# Minibinder substitutions against DNA polymerase III subunit chi

The target is DNA polymerase III subunit chi.

Target sequence: MARVDFYRLTRDPVERVLPAIAARILDGGDRLLVVAASAMQRQAIDEALWTLQPASFLPHGAAGSPDEAIEPILLAGTLDMAPANGARLVALADGAWREEALGFDRVFLLFDNSRIDDARATWRALGKVDGVELHFWKQDERGRWSEGP

Starting binder sequence: MSEHARMLRRIYRMIKQRENPYDIIDFQEELIDKIAAQTDDPEIMDALGLARENAREARRSTEESKEADEIYREVKAILKRLVLIYFLFEKLNQ

Computed backbone of the complex, before any changes:
Amino acid sequence: MARVDFYRLTRDPVERVLPAIAARILDGGDRLLVVAASAMQRQAIDEALWTLQPASFLPHGAAGSPDEAIEPILLAGTLDMAPANGARLVALADGAWREEALGFDRVFLLFDNSRIDDARATWRALGKVDGVELHFWKQDERGRWSEGP
Amino acid sequence: MSEHARMLRRIYRMIKQRENPYDIIDFQEELIDKIAAQTDDPEIMDALGLARENAREARRSTEESKEADEIYREVKAILKRLVLIYFLFEKLNQ
């Protein structure tokens, strides 16, 4: 029912990785909710969505902003199961798993080494849930992403 | 890169360089008019109307000599809306 992609952040912080994922989502005609509890992290993500150049304008806004209903990307501090932009895809950009995310069609869990044990526990738990498709992505020393065993 | 995308990038640079707010607003209004001439889509036309209203507000703030940081936040908010409008416009013309 839900697809969950685990992205282990080793070389790059989330704000360097997320824009490329978001661009592919928008290119596919989908909308995205991005969740990070820290306002500082949301500000870093916001800046990266403006400044990841030269190739893309990634329109985005904060949840609760005037254009939220039509923004293809919404940034929020908490997980909203009914995002105002109608997003069915969610990125947990702070690496904190939120069980309610399984209500989305696709979940991106982007986590660093400080959360590796939590991510492994989540991976094992989700492996026991019917209808959840799991994918793991890792980054080599050159920054290239590949699906791992 | 399309003419609209080049105009958006120029507006972004003008804001970062803190160029004259009247010049920024004028260029934003030029982009609004160019997009409005190329679509009848009600959602885009509504968003363009809001962008024009924001431009009028920013021009007023500049005339009233409000704080520089406030003025540049206002013109950046117009740019944010124009980027969204451009994205929606491009999706319709694919």
């Amino acid at each position: 029912m839900a697809r969950v992609d685990f992205y282990r952040l080793t070389r790059d912080p989330v704000e360097r990785v997320l824009p490329a994922i978001a661009a592919r989502i928008l290119d596919g005609g989908d909308r995205l909710l991005v969740v990070a509890a820290s306002a500082m992290q949301r500000q870093a993500i916001d800046e990266a969505l403006w400044t990841l150049q030269p190739a893309s304008f990634l329109p985005h806004g904060a949840a609760g902003s005037p254009d939220e209903a039509i923004e293809p990307i919404l940034l929020a501090g908490t997980l909203d199961m009914a995002p105002a932009n109608g997003a069915r895809l969610v990125a947990l950009a702070d690496g904190a798993w939120r069980e309610e995310a399984l209500g989305f069609d696709r979940v991106f869990l982007l986590f660093d080494n400080s959360r590796i044990d939590d991510a492994r526990a989540t991976w094992r738990a989700l492996g026991k849930v019917d209808g959840v498709e799991l994918h793991f992505w890792k980054q080599d020393e050159r920054g290239r992403w590949s699906e791992g065993p | 890169m399309s003419e609209h995308a080049r105009m958006l990038r120029r507006i972004y640079r003008m804001i970062k360089q803190r160029e004259n707010p009247y010049d920024i607003i004028d260029f934003q209004e030029e982009l609004i008019d160019k997009i409005a001439a190329q679509t009848d889509d009600p959602e885009i036309m509504d968003a363009l109307g809001l962008a024009r209203e924001n431009a009028r507000e920013a021009r007023r703030s500049t005339e009233e000599s409000k704080e520089a940081d406030e003025i540049y936040r206002e013109v950046k908010a117009i740019l944010k809306r124009l980027v969204l409008i451009y994205f929606l416009f491009e999706k319709l013309n694919q």

All structures and effects on binding described here are computed predictions, not measurements.

## Trial 1: E43Y and L84K

Binder L84, on helix 4, rests against target P59, D67, I70 and E71, while binder E43, on helix 3, has no lasting contact. With lysine and tyrosine in their respective places, predicted affinity is much lower. The variant has no reliable docked position. Partly burying a lysine may cost more than the nearby acids repay, although the tyrosine could also contribute.

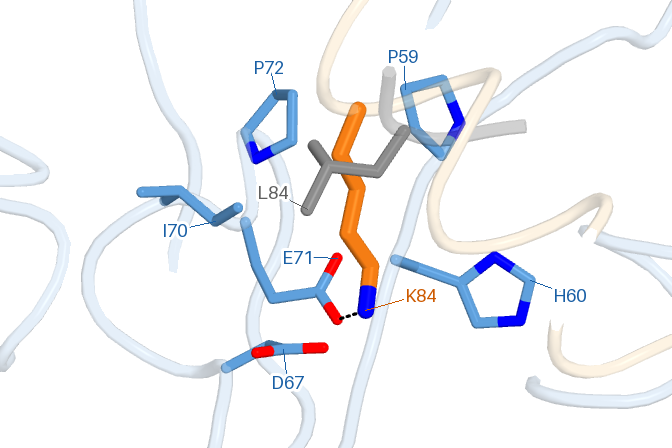
L84K, with the old side chain in gray, the new one in orange and target P59, H60, D67, I70, E71 and P72 in blue. Dashes in these pictures mark polar contacts in a single prediction; the text goes by what most predictions agree on, which may be fewer bonds.

## Trial 2: L84N and K91I

The same leucine becomes asparagine, and isoleucine replaces binder K91, which hydrogen bonds from helix 4 to the backbone of target L26. The pair ranks far worse than the parent sequence, which is still the starting design. Its binding geometry is uncertain, but asparagine offers less nonpolar surface and an isoleucine side chain cannot hydrogen bond, so either could be responsible.

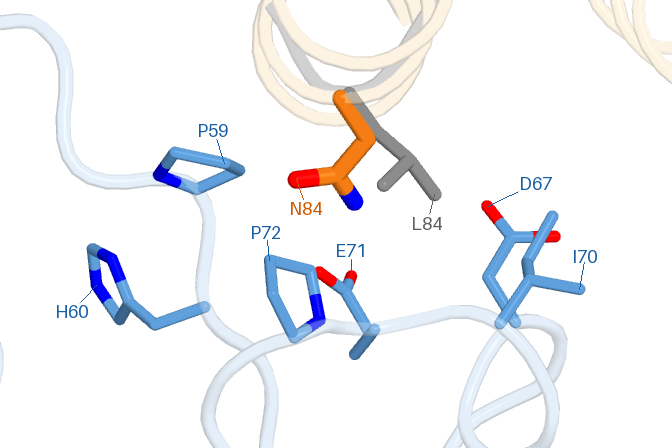
L84N, overlaid on the parent pose, among target P59, H60, D67, I70, E71 and P72.

## Trial 3: K76R and K80L

Binder K76 and K80, a turn apart on helix 4, both lie against target W50. Changing them to arginine and leucine is predicted to impair binding severely. No dependable complex emerges. One possibility is that leucine at position 80 is a poor match for a site bordered by acidic target D46.

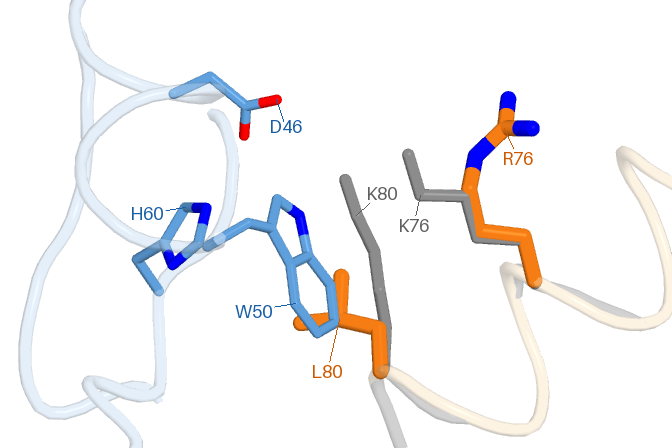
K80L and K76R, superimposed on the parent pose, beside target D46, W50 and H60.

## Trial 4: K80F and Y86I

Phenylalanine takes the place of binder K80 against target W50, and isoleucine replaces binder Y86, a helix 4 residue that only grazes target F57. Predicted affinity is lower. The binder cannot be placed with confidence, so nothing supports a useful pairing of the new ring with the tryptophan, and the two effects cannot be separated.

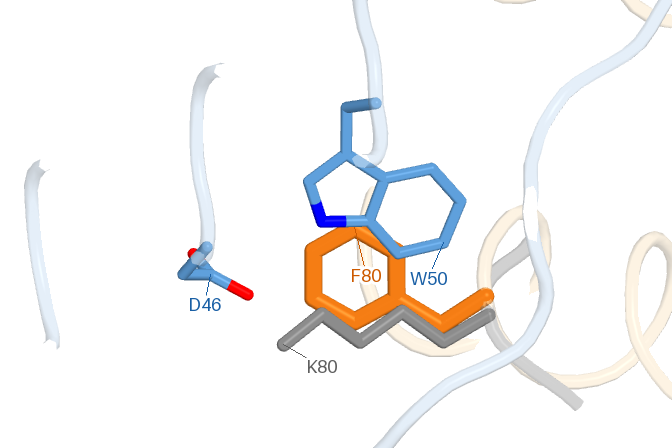
K80F beside target D46 and W50.

## Trial 5: E43L and V83M

Binder V83, on helix 4, nestles among target W50, F57 and P59. It becomes methionine, while the noncontacting binder E43 becomes leucine. The variant ranks about level with the parent sequence and is not kept. Methionine retains target W50 and F57 but trades P59 for L52, which binder Y12 now also touches. Binder L43 finds no steady partner. Exchanging one nonpolar contact for another plausibly leaves little net change.

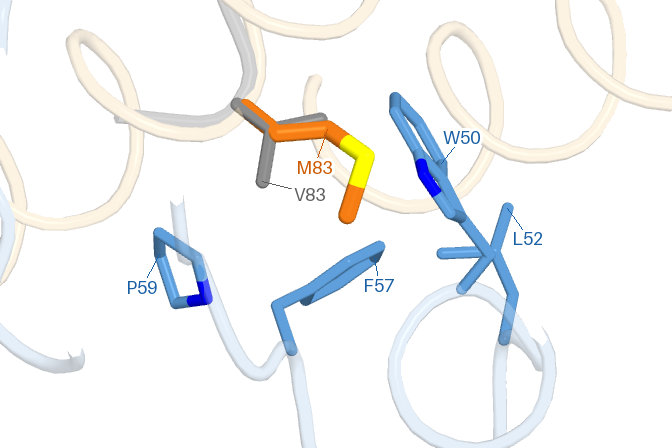
V83M among target W50, L52, F57 and P59.

## Trial 6: L79V and F87L

Two side chains on binder helix 4 shrink: L79, which touches target W50, and F87, which meets target L26, P59 and P72. This combination ranks worse. Its contacts cannot be assigned reliably, though both replacements remain hydrophobic, which suggests that size and shape matter in at least one of these spots.

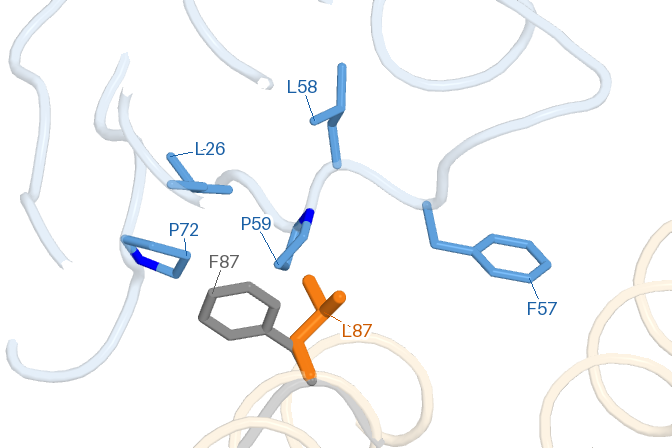
F87L, placed on the parent pose, with target L26, F57, L58, P59 and P72.

## Trial 7: L84Y and K91S

Tyrosine replaces binder L84 against target P59, D67, I70 and E71, and serine replaces binder K91, the partner of the target L26 backbone. Together they are predicted to impair binding. The docking is unresolved. Tyrosine may be too bulky for the leucine's site, and serine may be too short to reach the backbone.

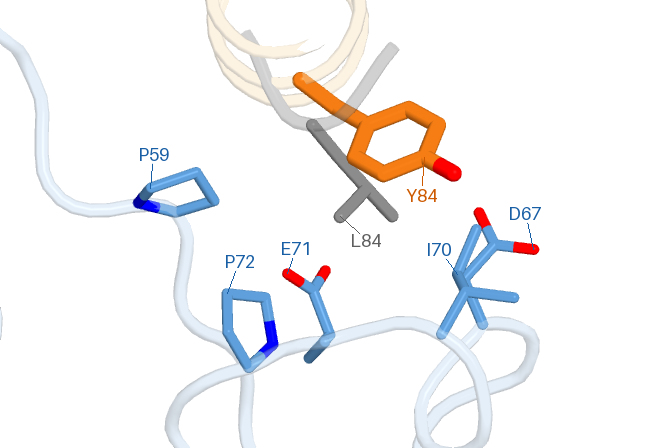
L84Y among target P59, D67, I70, E71 and P72.

## Trial 8: F87I

Binder F87 alone changes, putting isoleucine where the ring covers target L26, P59 and P72. Predicted affinity is far lower. No trustworthy arrangement is found, but the loss belongs to this position. A short, branched side chain probably cannot reproduce the flat face that an aromatic ring offers to prolines.

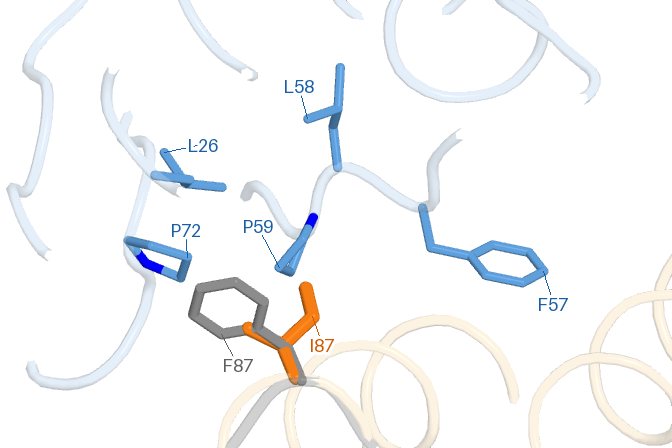
F87I, overlaid on the parent pose, near target L26, F57, L58, P59 and P72.

## Trial 9: F87R

The same binder ring gives way to arginine over that leucine and proline patch. This variant ranks much worse, and the starting design remains the parent sequence. The modelled complex is again unreliable. Arginine has ample reach, but its charge is presumably unwelcome on such a nonpolar surface.

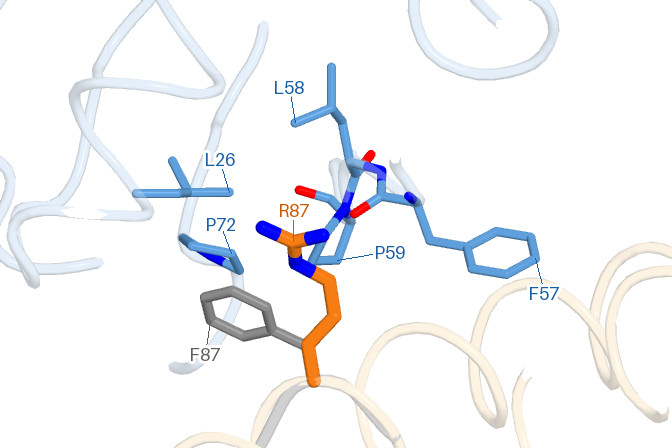
F87R, superimposed on the parent pose, near target L26, F57, L58, P59 and P72.

## Trial 10: L8P and K80R

Binder L8, on helix 1, touches target F57 and becomes proline. Binder K80, whose only partner is target W50, becomes arginine. Predicted affinity is much higher, and both substitutions enter the parent sequence.

Binder R80 still lies along target W50, but adds a salt bridge to target D46 and hydrogen bonds to the backbone and side chain of target H60. Binder P8 stays on target F57, while binder Y12 gains a hydrogen bond to target E47 and contact with target T51. Arginine's broad, charged tip can serve several polar partners at once, making it the likelier cause, although this trial does not isolate it.

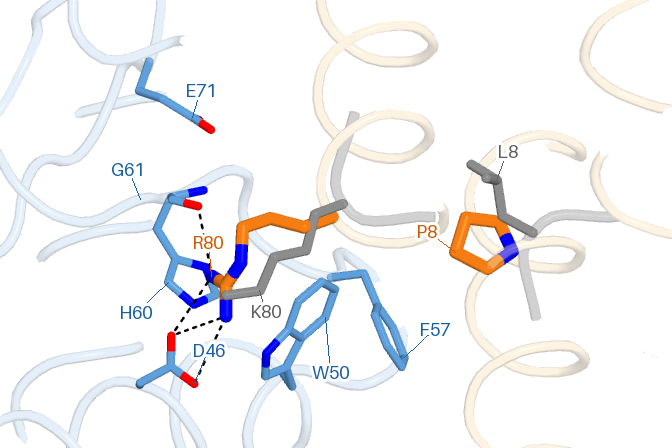
K80R and L8P with target D46, W50, F57, H60, G61 and E71.

## Trial 11: E43Q

In the new parent sequence, binder E43 leans on target I70. Glutamine, similar in size but uncharged, ranks worse and is set aside. It makes only glancing contact with that isoleucine. Looser packing may contribute, but so small a difference does not clearly explain the result.

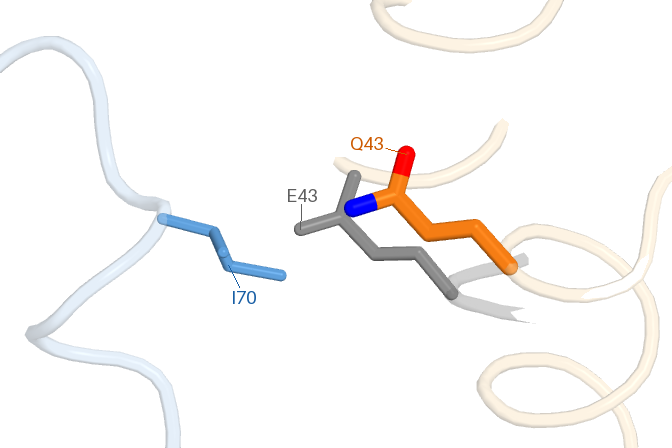
E43Q next to target I70.

## Trial 12: A47L

Binder A47, on helix 3, makes no consistent contact with the target. Leucine here is predicted to improve binding and is carried forward. The longer side chain reaches target I70, probably extending the hydrophobic cover that binder L84 gives this residue. Elsewhere, binder K16 gains a salt bridge to target E47, and binder R81 settles against target D67.

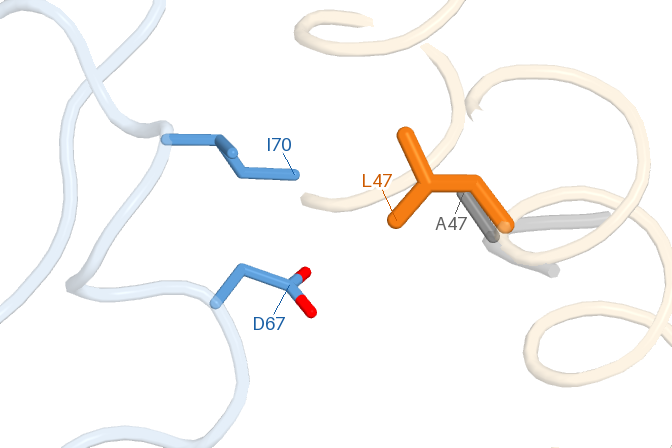
A47L beside target D67 and I70.

## Trial 13: L84F

Binder L84, now bounded by target D67, I70 and E71, becomes phenylalanine. The substitution is predicted to impair binding greatly. No well-defined complex results. Since phenylalanine is also hydrophobic, its larger, rigid ring is the likely problem. The earlier lysine, asparagine and tyrosine variants are likewise consistent with a site that needs both leucine's shape and its nonpolar character.

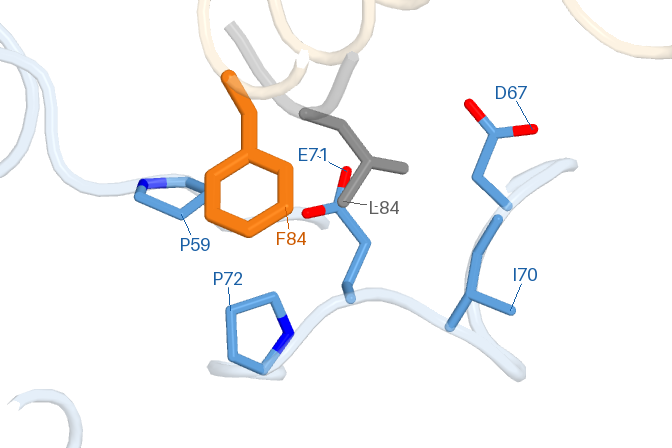
L84F, placed on the parent pose, among target P59, D67, I70, E71 and P72.

## Trial 14: R80K

Binder R80, which engages target D46, W50 and H60, reverts to lysine. Predicted affinity is lower, so arginine stays. Lysine keeps only the tryptophan contact, suggesting that arginine's reach and hydrogen bonding matter beyond positive charge alone.

Contacts on helix 1 also shift. Binder R9 leaves target S56 and F57 to touch target P54 and hydrogen bond to the backbones of target W50 and Q53, and binder Y12 loses target F57.

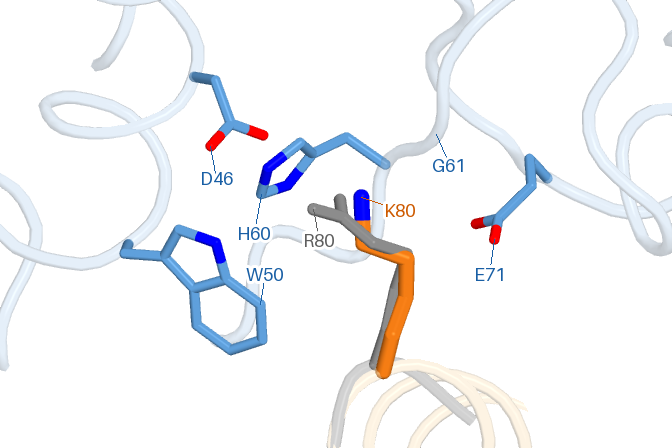
R80K with target D46, W50, H60, G61 and E71.

## Trial 15: R9W and K76V

Binder R9, on helix 1, hydrogen bonds to target S56 and rests on target F57, while binder K76 lies against target W50. Replacing them with tryptophan and valine gives a design that ranks far worse. Neither new residue holds a steady contact. Binder Y12 also loses target E47 and F57, and binder F87 loses target P72, which suggests that the pair disturbs the seating of both helices.

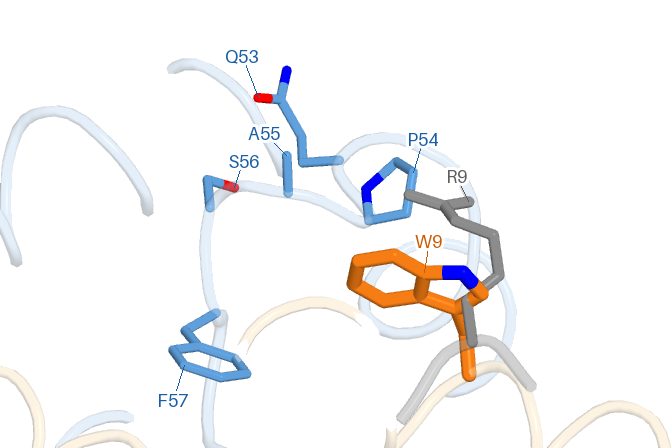
R9W beside target Q53, P54, A55, S56 and F57.

## Trial 16: P8L and E43Q

Binder P8, against target F57, returns to leucine, and binder E43, now only brushing target I70, becomes glutamine. Predicted affinity is higher, and this variant becomes the parent sequence.

Both positions keep the same contacts, while binder R9 loses its hydrogen bond to target S56 and binder R81 loses its packing against target D67, so the contacts do not explain the gain. Leucine may steady helix 1 by restoring the backbone hydrogen bond that proline cannot donate. That would fit E43Q ranking worse alone, although trial 11 uses a different parent sequence.

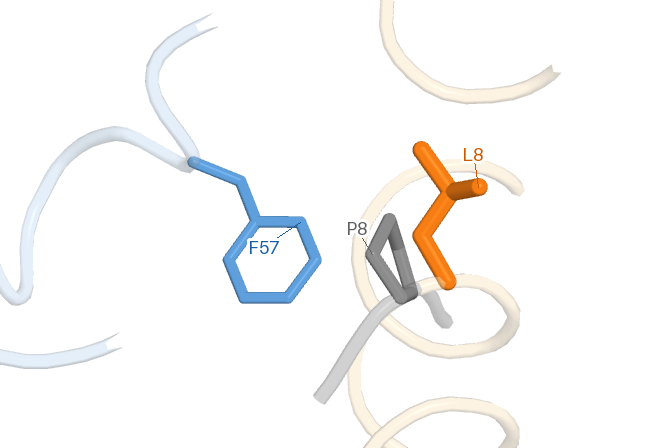
P8L against target F57.

## Trial 17: K76V

Binder K76 now forms a salt bridge with target E47 as well as touching target W50. With valine as the only substitution, predicted affinity is essentially unchanged, and the parent sequence keeps lysine. Valine loses the salt bridge and scarcely reaches the tryptophan, so these contacts appear dispensable. This points to R9W as the more likely source of the loss in trial 15, allowing for the different background.

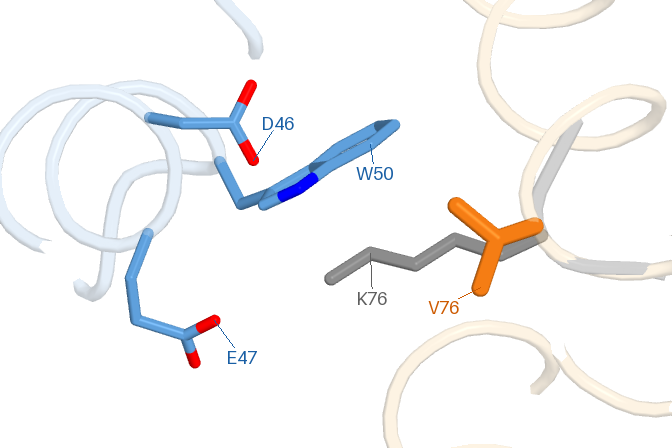
K76V near target D46, E47 and W50.

## Trial 18: R9Q and R80T

Glutamine replaces binder R9, which here hydrogen bonds to the backbone of target P54 and touches target F57. Threonine replaces binder R80 at target D46, W50 and H60. The variant ranks worse and is not retained.

Binder Q9 preserves both contacts, whereas binder T80 keeps only target W50. Losing the polar network at position 80 is the probable cause, as in trial 14, and a new salt bridge from binder K76 to target D46 apparently does not make up for it.

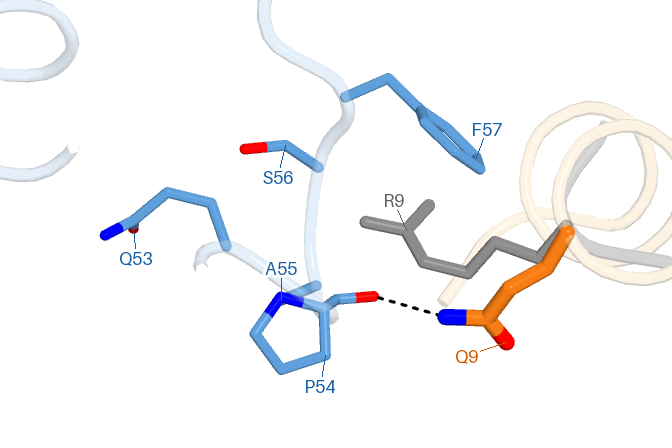
R9Q beside target Q53, P54, A55, S56 and F57.

## The design with E43Q, A47L and K80R

The best design overall is the variant from trial 16, which ranks far better than the start and has a confidently predicted interface. It carries E43Q, A47L and K80R, with position 8 back at its original leucine.

Final binder sequence: MSEHARMLRRIYRMIKQRENPYDIIDFQEELIDKIAAQTDDPQIMDLLGLARENAREARRSTEESKEADEIYREVKAILRRLVLIYFLFEKLNQ

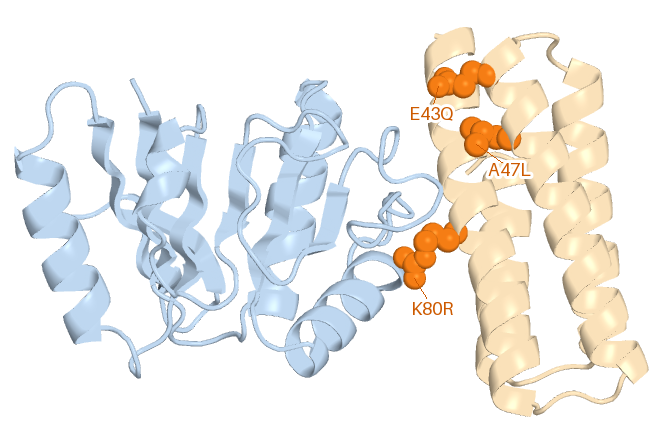
The final complex, with the target in pale blue, the binder in pale orange and the side chains that differ from the start as orange spheres.

## What the predictions favor

The predictions favor a binder that centers helix 4 on the target surface formed by W50, F57, P59, I70 and P72. The clearest preferences on that helix are arginine at 80 to link target D46, W50 and H60, leucine at 84 against target D67, I70 and E71, and phenylalanine at 87 over target P59 and P72. Binder L79 and V83 complete the nonpolar face, and leucine at binder position 47 adds useful packing on target I70 from helix 3.

On helix 1, binder L8 and R9 cover target F57, with R9 also hydrogen bonding to the adjoining loop, while binder Y12 and K16 supply polar partners for target E47. The evidence here is less direct, since none of these positions is varied alone. Binder position 76 tolerates valine, position 83 appears to tolerate methionine, and glutamine at 43 has no demonstrated benefit of its own.

The predictions argue against aromatic, polar or charged replacements for binder L84, aliphatic or charged replacements for binder F87, and side chains at position 80 that give up arginine's polar network. More tentatively, they also disfavor tryptophan at binder position 9 and proline at position 8.